# Side-chain swaps in a minibinder against a Peptoniphilus CYTH domain-containing protein

Target, the CYTH domain-containing protein: MEREIELKILNLDLKELENKLIELGAQYLGEEHQENIRINSTGHKIYKKVGYLRIRVSQKDGKKINYLTFKENLSDINVRDNIEHTITFDDVEELKNIFKLLGYDKFYYGKNIGENISIKILKLI

Starting minibinder, 86 residues: MIRQVIRLFEDDQDDDTQIRNLSFVIDVLREKIRQNGGIGSGHLLRLLEIFEEIRELARRQRRRRRRRGEPEDEDQRWLRVKITEN

Predicted complex (target, then binder):
Amino acid sequence: MEREIELKILNLDLKELENKLIELGAQYLGEEHQENIRINSTGHKIYKKVGYLRIRVSQKDGKKINYLTFKENLSDINVRDNIEHTITFDDVEELKNIFKLLGYDKFYYGKNIGENISIKILKLI
Amino acid sequence: MIRQVIRLFEDDQDDDTQIRNLSFVIDVLREKIRQNGGIGSGHLLRLLEIFEEIRELARRQRRRRRRRGEPEDEDQRWLRVKITEN
């Protein structure tokens, strides 16, 4: 069985360590800019234990893609399981208007910049 | 062949989750080195050293944030690392 492990490292100064990974053979896959809008409601609050609703505008290599995600937190005693329901769409402002009409009019904005890197390790006999 | 994908990240990733995820990767690397009889390739040992450094940085950050009472940030600056076996 081959394994693929993806992890995200937040808010650390990793430039020197990233260079060490590249020297070890890691491949730099590009910079990515994200604008995130979390969506909620006062009258029908989505509690964090249930999940969250988010618009993400991702821009990589001049290509822009809008994602709508509901991340569903499943109750599991020993493992944190999440199911993501994701679609792409074209019009952020119109989607926001649709949610406003449904009573989902609390928008929380964030921006981030990240880098993608990949490293392969050889399977030993 | 079936590839298992293990995703160790969340959009709301806090400092404890980050350290736990790094520890998982460290344990995976240690097990692979042990499977090779304790003498692994230089790449595995070097990769382990790097992830141990990253985890120490994350532990220092957690200590600083707890002292200052600052909220744990999400989505400011990130590095996504994909580790695959071939």

The site centres on two target strands, E2 to L10 and G110 to I121. Binder strand 1 pairs with the first, and binder strand 2 runs between them, pairing with both. The binder's helices cover nonpolar target residues, including I5, L7, I9, L17, L21 and L24.

Nothing here is measured: structures and outcomes alike are computed predictions. Each trial makes a swap in the parent, the best design so far.

## Trial 1: E85L

Problem: Does E85L weaken or strengthen the binder's grip?

Solution: It strengthens the predicted grip, and this variant becomes the parent. Near the end of strand 2, leucine gives up glutamate's salt bridge to target R3 but keeps the backbone pairing and the contact with target I121. Removing a charge beside nonpolar surface may outweigh the lost bridge.

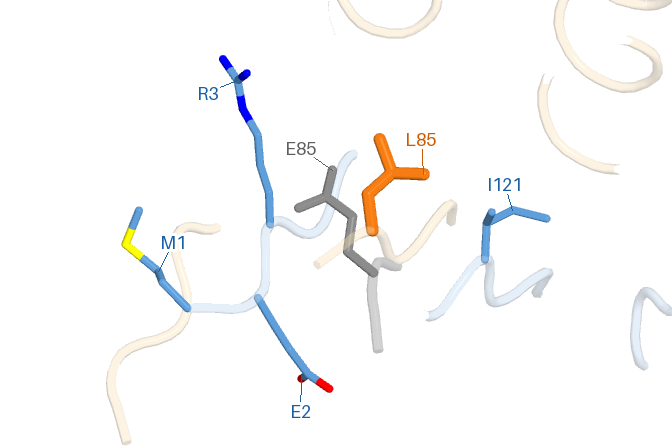
E85L, with the old side chain gray, the new one orange, and target residues, including R3 and I121, blue. These views use one predicted model apiece and draw its polar contacts as dashes; the discussion ignores those that don't recur across predictions.

## Trial 2: I83A

Problem: Is binding preserved in the I83A variant?

Solution: No, predicted binding is reduced. This strand 2 position still pairs with the backbone of target I5, but its packing shifts from target I119 to I121. Alanine probably leaves a gap that isoleucine fills.

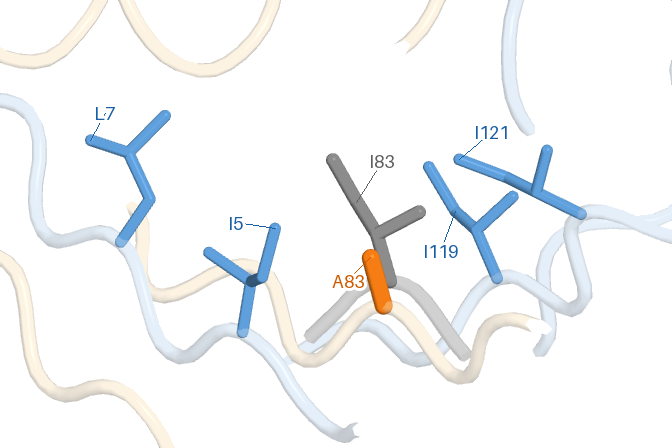
I83A with target I5, L7, I119 and I121.

## Trial 3: Q4E

Problem: How does Q4E stack up against the parent?

Solution: Roughly level in predicted binding. In strand 1, a hydrogen bond to target R3 becomes a salt bridge while the backbone pairing holds. Either polar partner appears to suit that arginine.

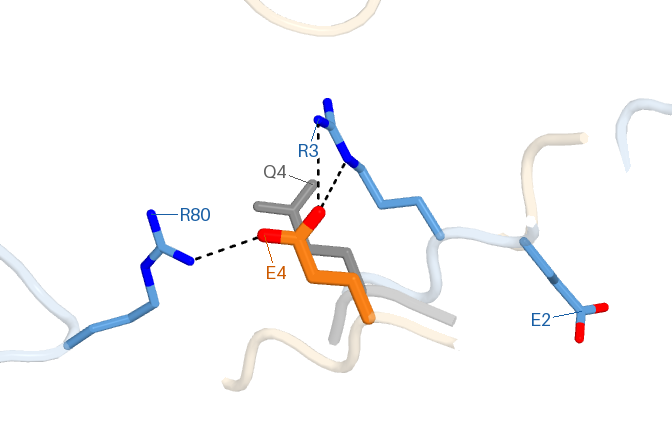
Q4E with target E2, R3 and R80.

## Trial 4: I6V

Problem: Does I6V outperform the parent?

Solution: No, computed binding is on par. The shorter valine loses contact with target I5 but keeps strand 1 paired with target E4 and E6. Both side chains are beta-branched and suit a strand, which may matter more here.

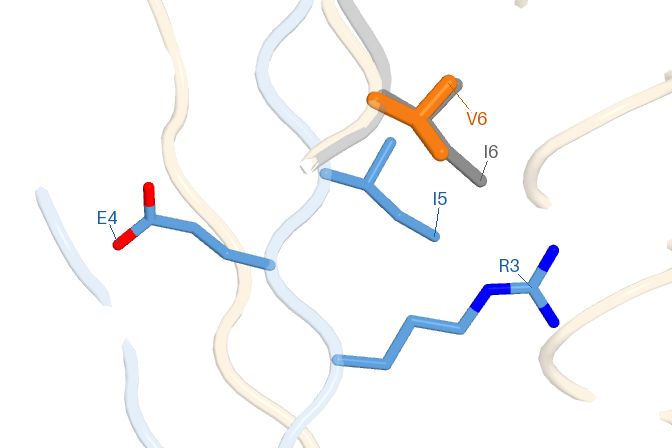
I6V with target R3, E4 and I5.

## Trial 5: L85M

Problem: Is it true that L85M leaves binding unaffected?

Solution: Yes, predicted binding is essentially unaffected. Methionine keeps the backbone pairing with target R3 but no longer rests against target I121. This suggests that leucine's advantage owes more to replacing glutamate than to that contact.

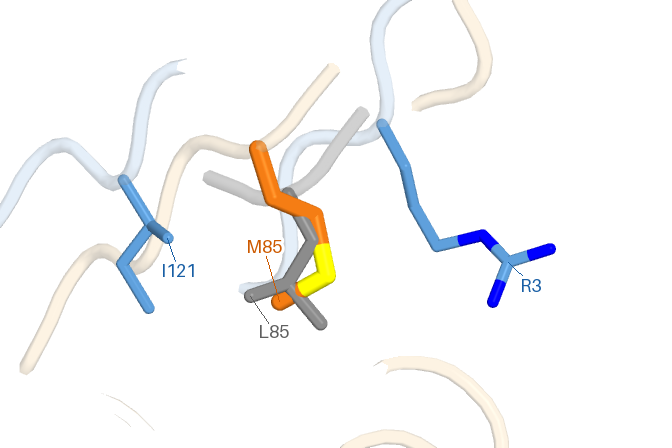
L85M with target R3 and I121.

## Trial 6: L57F

Problem: What does L57F do to complex formation?

Solution: Complex formation is predicted to be strongly disfavoured. In helix 2, leucine lies against target L12, whereas phenylalanine meets target N11, D13, L14 and L17. Farther away, binder L8 loses its backbone pairing with target E6, and binder D11 its salt bridge to target R54. The bulky ring may push the binder out of position.

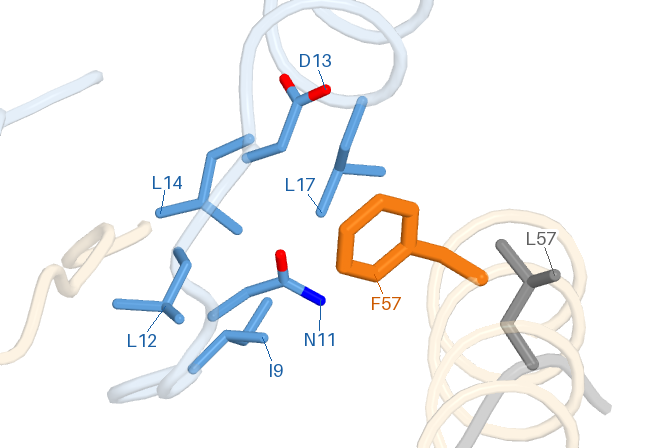
L57F with target N11, L12, D13, L14 and L17.

## Trial 7: H43F

Problem: Does H43F weaken or strengthen the grip?

Solution: Neither, the modelled grip is essentially unchanged. This helix 2 position keeps its contact with target L24 and adds target I121. Phenylalanine suits those nonpolar neighbours, but histidine apparently suffices.

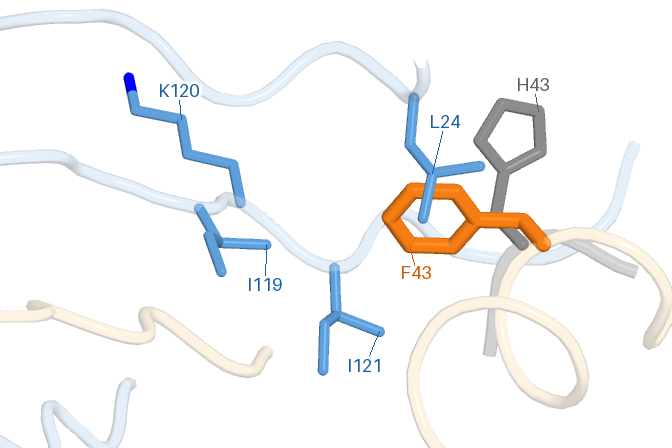
H43F with target L24, I119 and I121.

## Trial 8: F51Y

Problem: Is binding preserved with F51Y?

Solution: No, it is predicted to fall. Either ring reaches from helix 2 to target L7, but with tyrosine, binder L8 and F9 lose their packing against target I5 and L7, respectively. The added hydroxyl probably sits poorly in this nonpolar cluster.

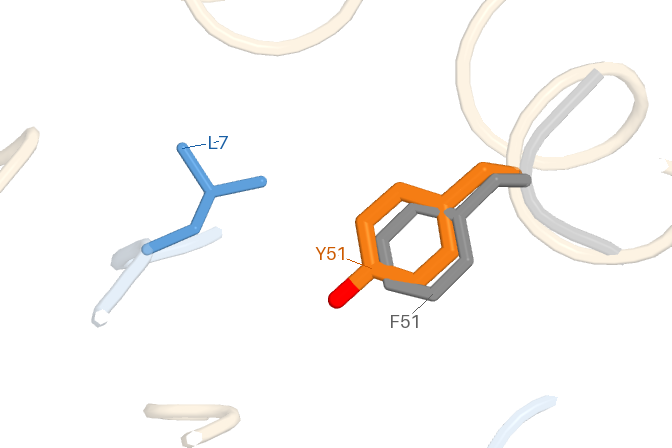
F51Y with target L7.

## Trial 9: L57S

Problem: How does L57S compare with the parent?

Solution: About level in computed binding. Serine only grazes target L12, so leucine's packing there seems dispensable. Taken with L57F, this suggests that the position tolerates a smaller side chain far better than a bulky ring.

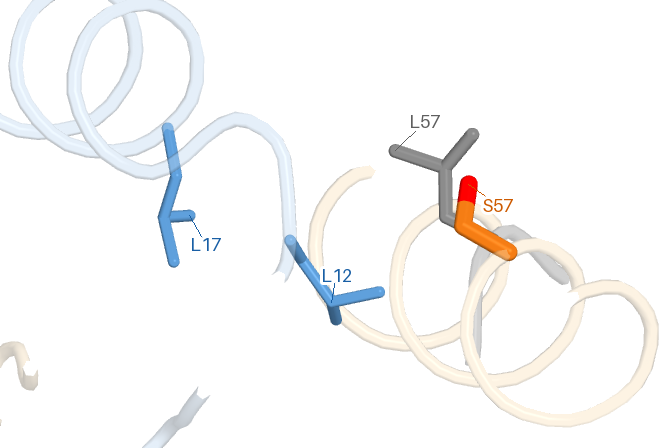
L57S with target L12 and L17.

## Trial 10: R20A

Problem: Is it correct to say that R20A outperforms the parent?

Solution: No, predicted performance is on par. The helix 1 arginine sits near the like charge of target R80, while alanine makes no lasting target contact. Any repulsion relieved is presumably small.

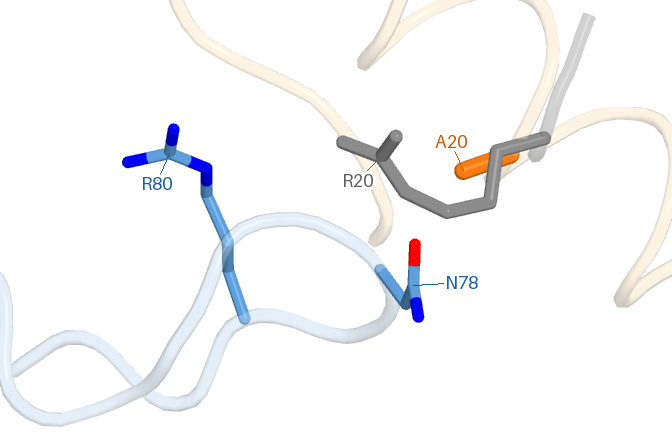
R20A with target N78 and R80.

## Trial 11: L47E

Problem: Would L47E leave binding unaffected?

Solution: Yes, modelled binding hardly moves. Leucine in helix 2 rests on target L24, whereas glutamate only brushes target L21, L24, I119 and I121. A charge among such residues is usually costly, and the contacts do not clearly explain the tolerance.

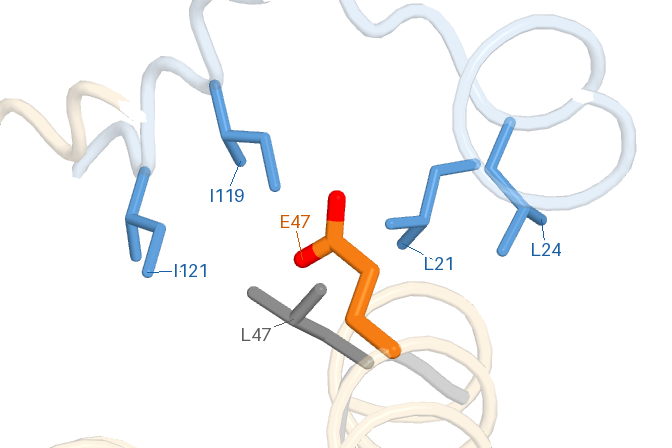
L47E with target L21, L24, I119 and I121.

## Trial 12: L85F

Problem: What is the outcome of L85F for complex formation?

Solution: It is predicted to leave complex formation unaffected. The ring keeps the contact with target I121 and spreads onto target R3 and I5. Leucine, methionine and phenylalanine fare alike, so nonpolar character seems to matter more than shape.

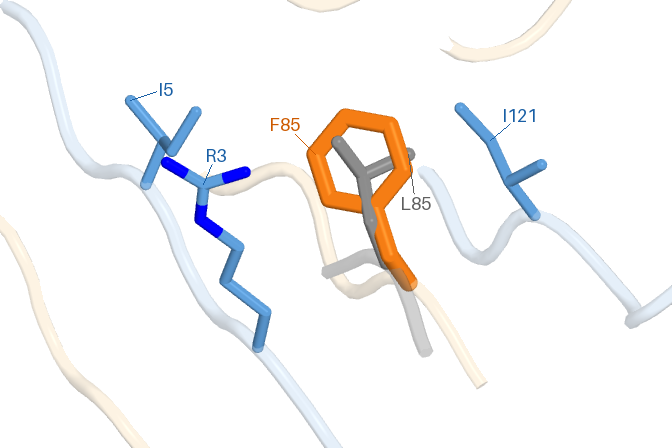
L85F with target R3, I5 and I121.

## Trial 13: R80A

Problem: Does R80A loosen or tighten the grip?

Solution: It loosens the predicted grip. Alanine keeps strand 2 paired with target E115 and I117 but loses the salt bridge to target E32 and the hydrogen bond to target N116. Those bonds probably outweigh arginine's proximity to the positive target residues K8 and R56.

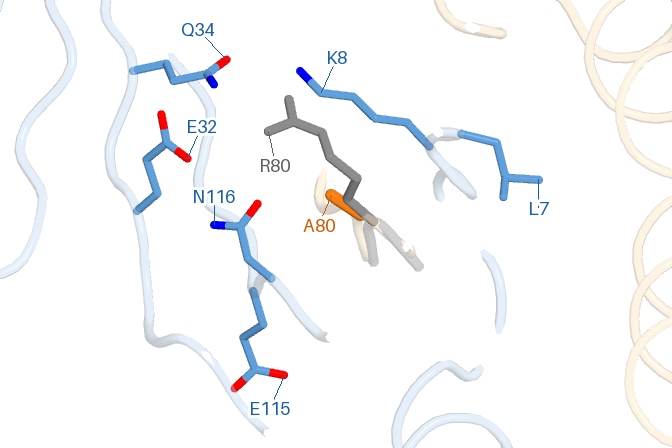
R80A with target K8, E32, E115 and N116.

## Trial 14: W78S

Problem: Does the W78S variant preserve binding?

Solution: No, computed binding is reduced. From strand 2, tryptophan covers a broad target patch including K8, L10, E32, Q34 and N112 to N116. Serine keeps the hydrogen bonds but packs only against target K8, and binder R80 loses its side-chain bonds to target E32 and N116. The large ring likely both fills the site and supports that arginine.

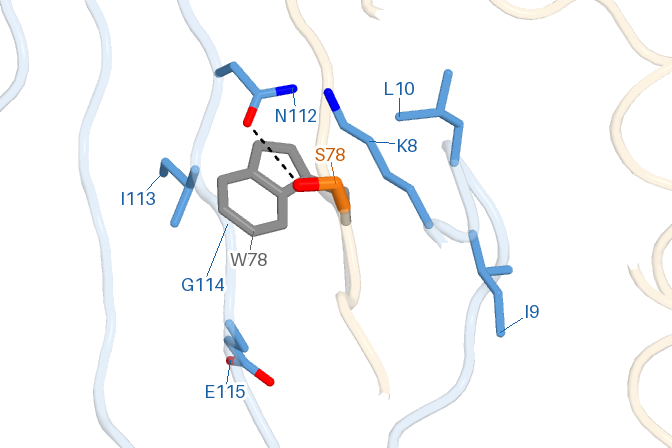
W78S with target K8, L10 and N112 to E115.

## Trial 15: H43M

Problem: How does H43M stack up against the parent?

Solution: Roughly level in expected binding. Methionine keeps the contact with target L24 and also reaches target I119 and I121. As with phenylalanine, extra nonpolar contact here brings no evident benefit.

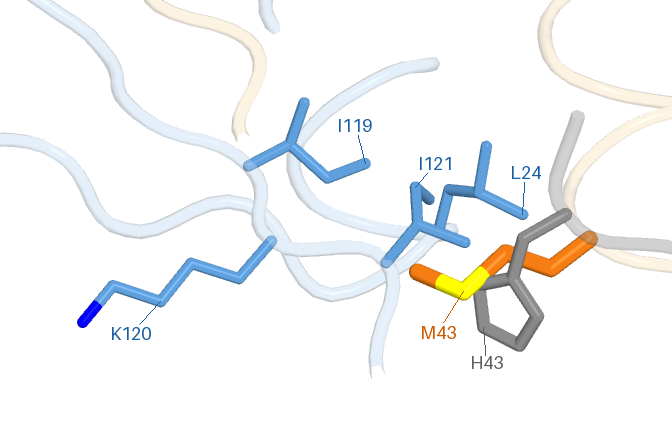
H43M with target L24, I119 and I121.

## Trial 16: R46K

Problem: Does R46K outperform the parent?

Solution: No, the two are predicted to bind comparably. Lysine in helix 2 still lies against target L24, and the close approach to the positive target K20 disappears. That repulsion appears to be minor.

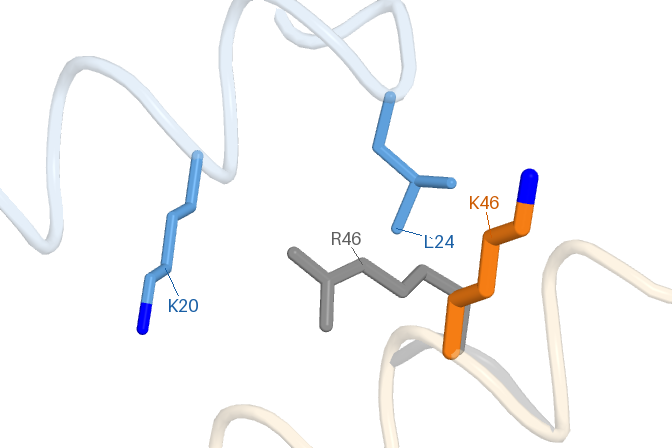
R46K with target K20 and L24.

## Trial 17: Q61D

Problem: Is it true that Q61D leaves binding unaffected?

Solution: Yes, computed binding is essentially the same. The shorter aspartate in helix 2 keeps touching target L12 but loses target N11, a contact that seems to contribute little.

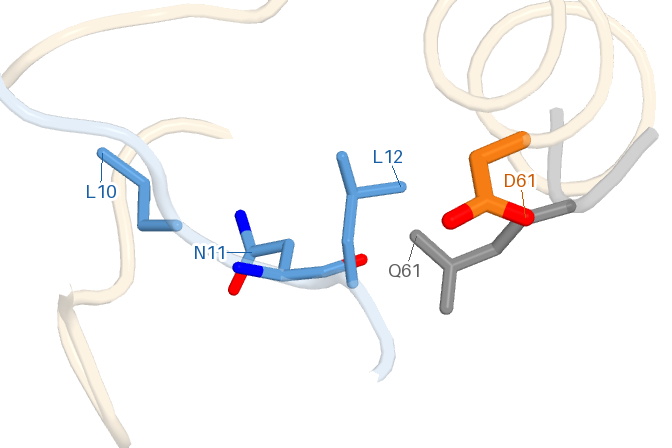
Q61D with target L10, N11 and L12.

## Trial 18: R77D

Problem: What does R77D do to complex formation?

Solution: Complex formation is predicted to be favoured, and the swap is carried forward. In the loop before strand 2, aspartate gives up arginine's salt bridge to target E115 and keeps the backbone pairing with target N11. It also packs against target I113 and hydrogen-bonds to its backbone. The short side chain may anchor the loop better, though neighbouring contacts also rearrange, leaving the cause uncertain.

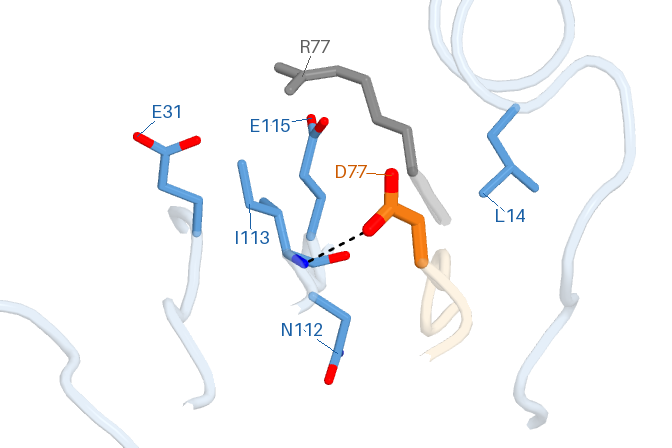
R77D with target N112, I113 and E115.

## The resulting design

The best design overall is E85L/R77D, predicted to bind far better than the start.

Its sequence: MIRQVIRLFEDDQDDDTQIRNLSFVIDVLREKIRQNGGIGSGHLLRLLEIFEEIRELARRQRRRRRRRGEPEDEDQDWLRVKITLN

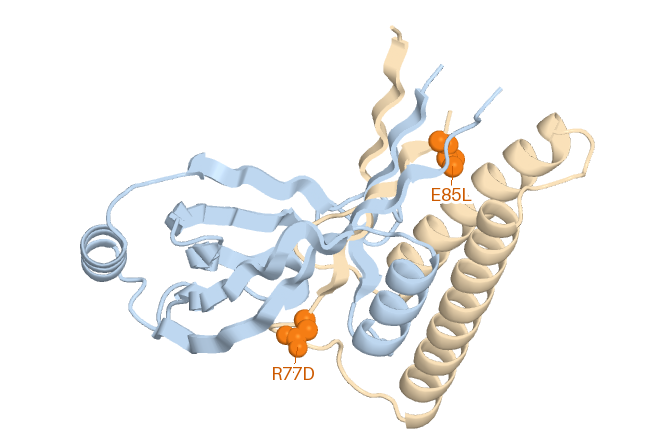
The whole final complex, with the target pale blue, the binder pale orange and the E85L/R77D side chains as orange spheres.

## What this target wants from a binder

The predictions favour a binder whose strands pair with the target's backbone, with substantial side chains along strand 2. Binder W78 supplies a broad aromatic surface, binder R80 a long polar reach towards target N116, and binder I83 nonpolar bulk against target I119. Trimming any of these to alanine or serine, as tried, lowers predicted binding even though its backbone pairing survives.

At binder position 85, the predictions favour a nonpolar residue over glutamate. At position 77, they favour aspartate, bonded to the backbone of target I113, over arginine. Both swaps give up a salt bridge, so such a bridge alone is a poor reason to keep a residue.

Binder positions 4, 6, 20, 43, 46, 47 and 61 tolerate the swaps tried, without predicted gain. In helix 2, the predictions favour phenylalanine at 51, against target L7, and a small or medium side chain at 57. They argue against tyrosine at 51 and, most strongly, against phenylalanine at 57.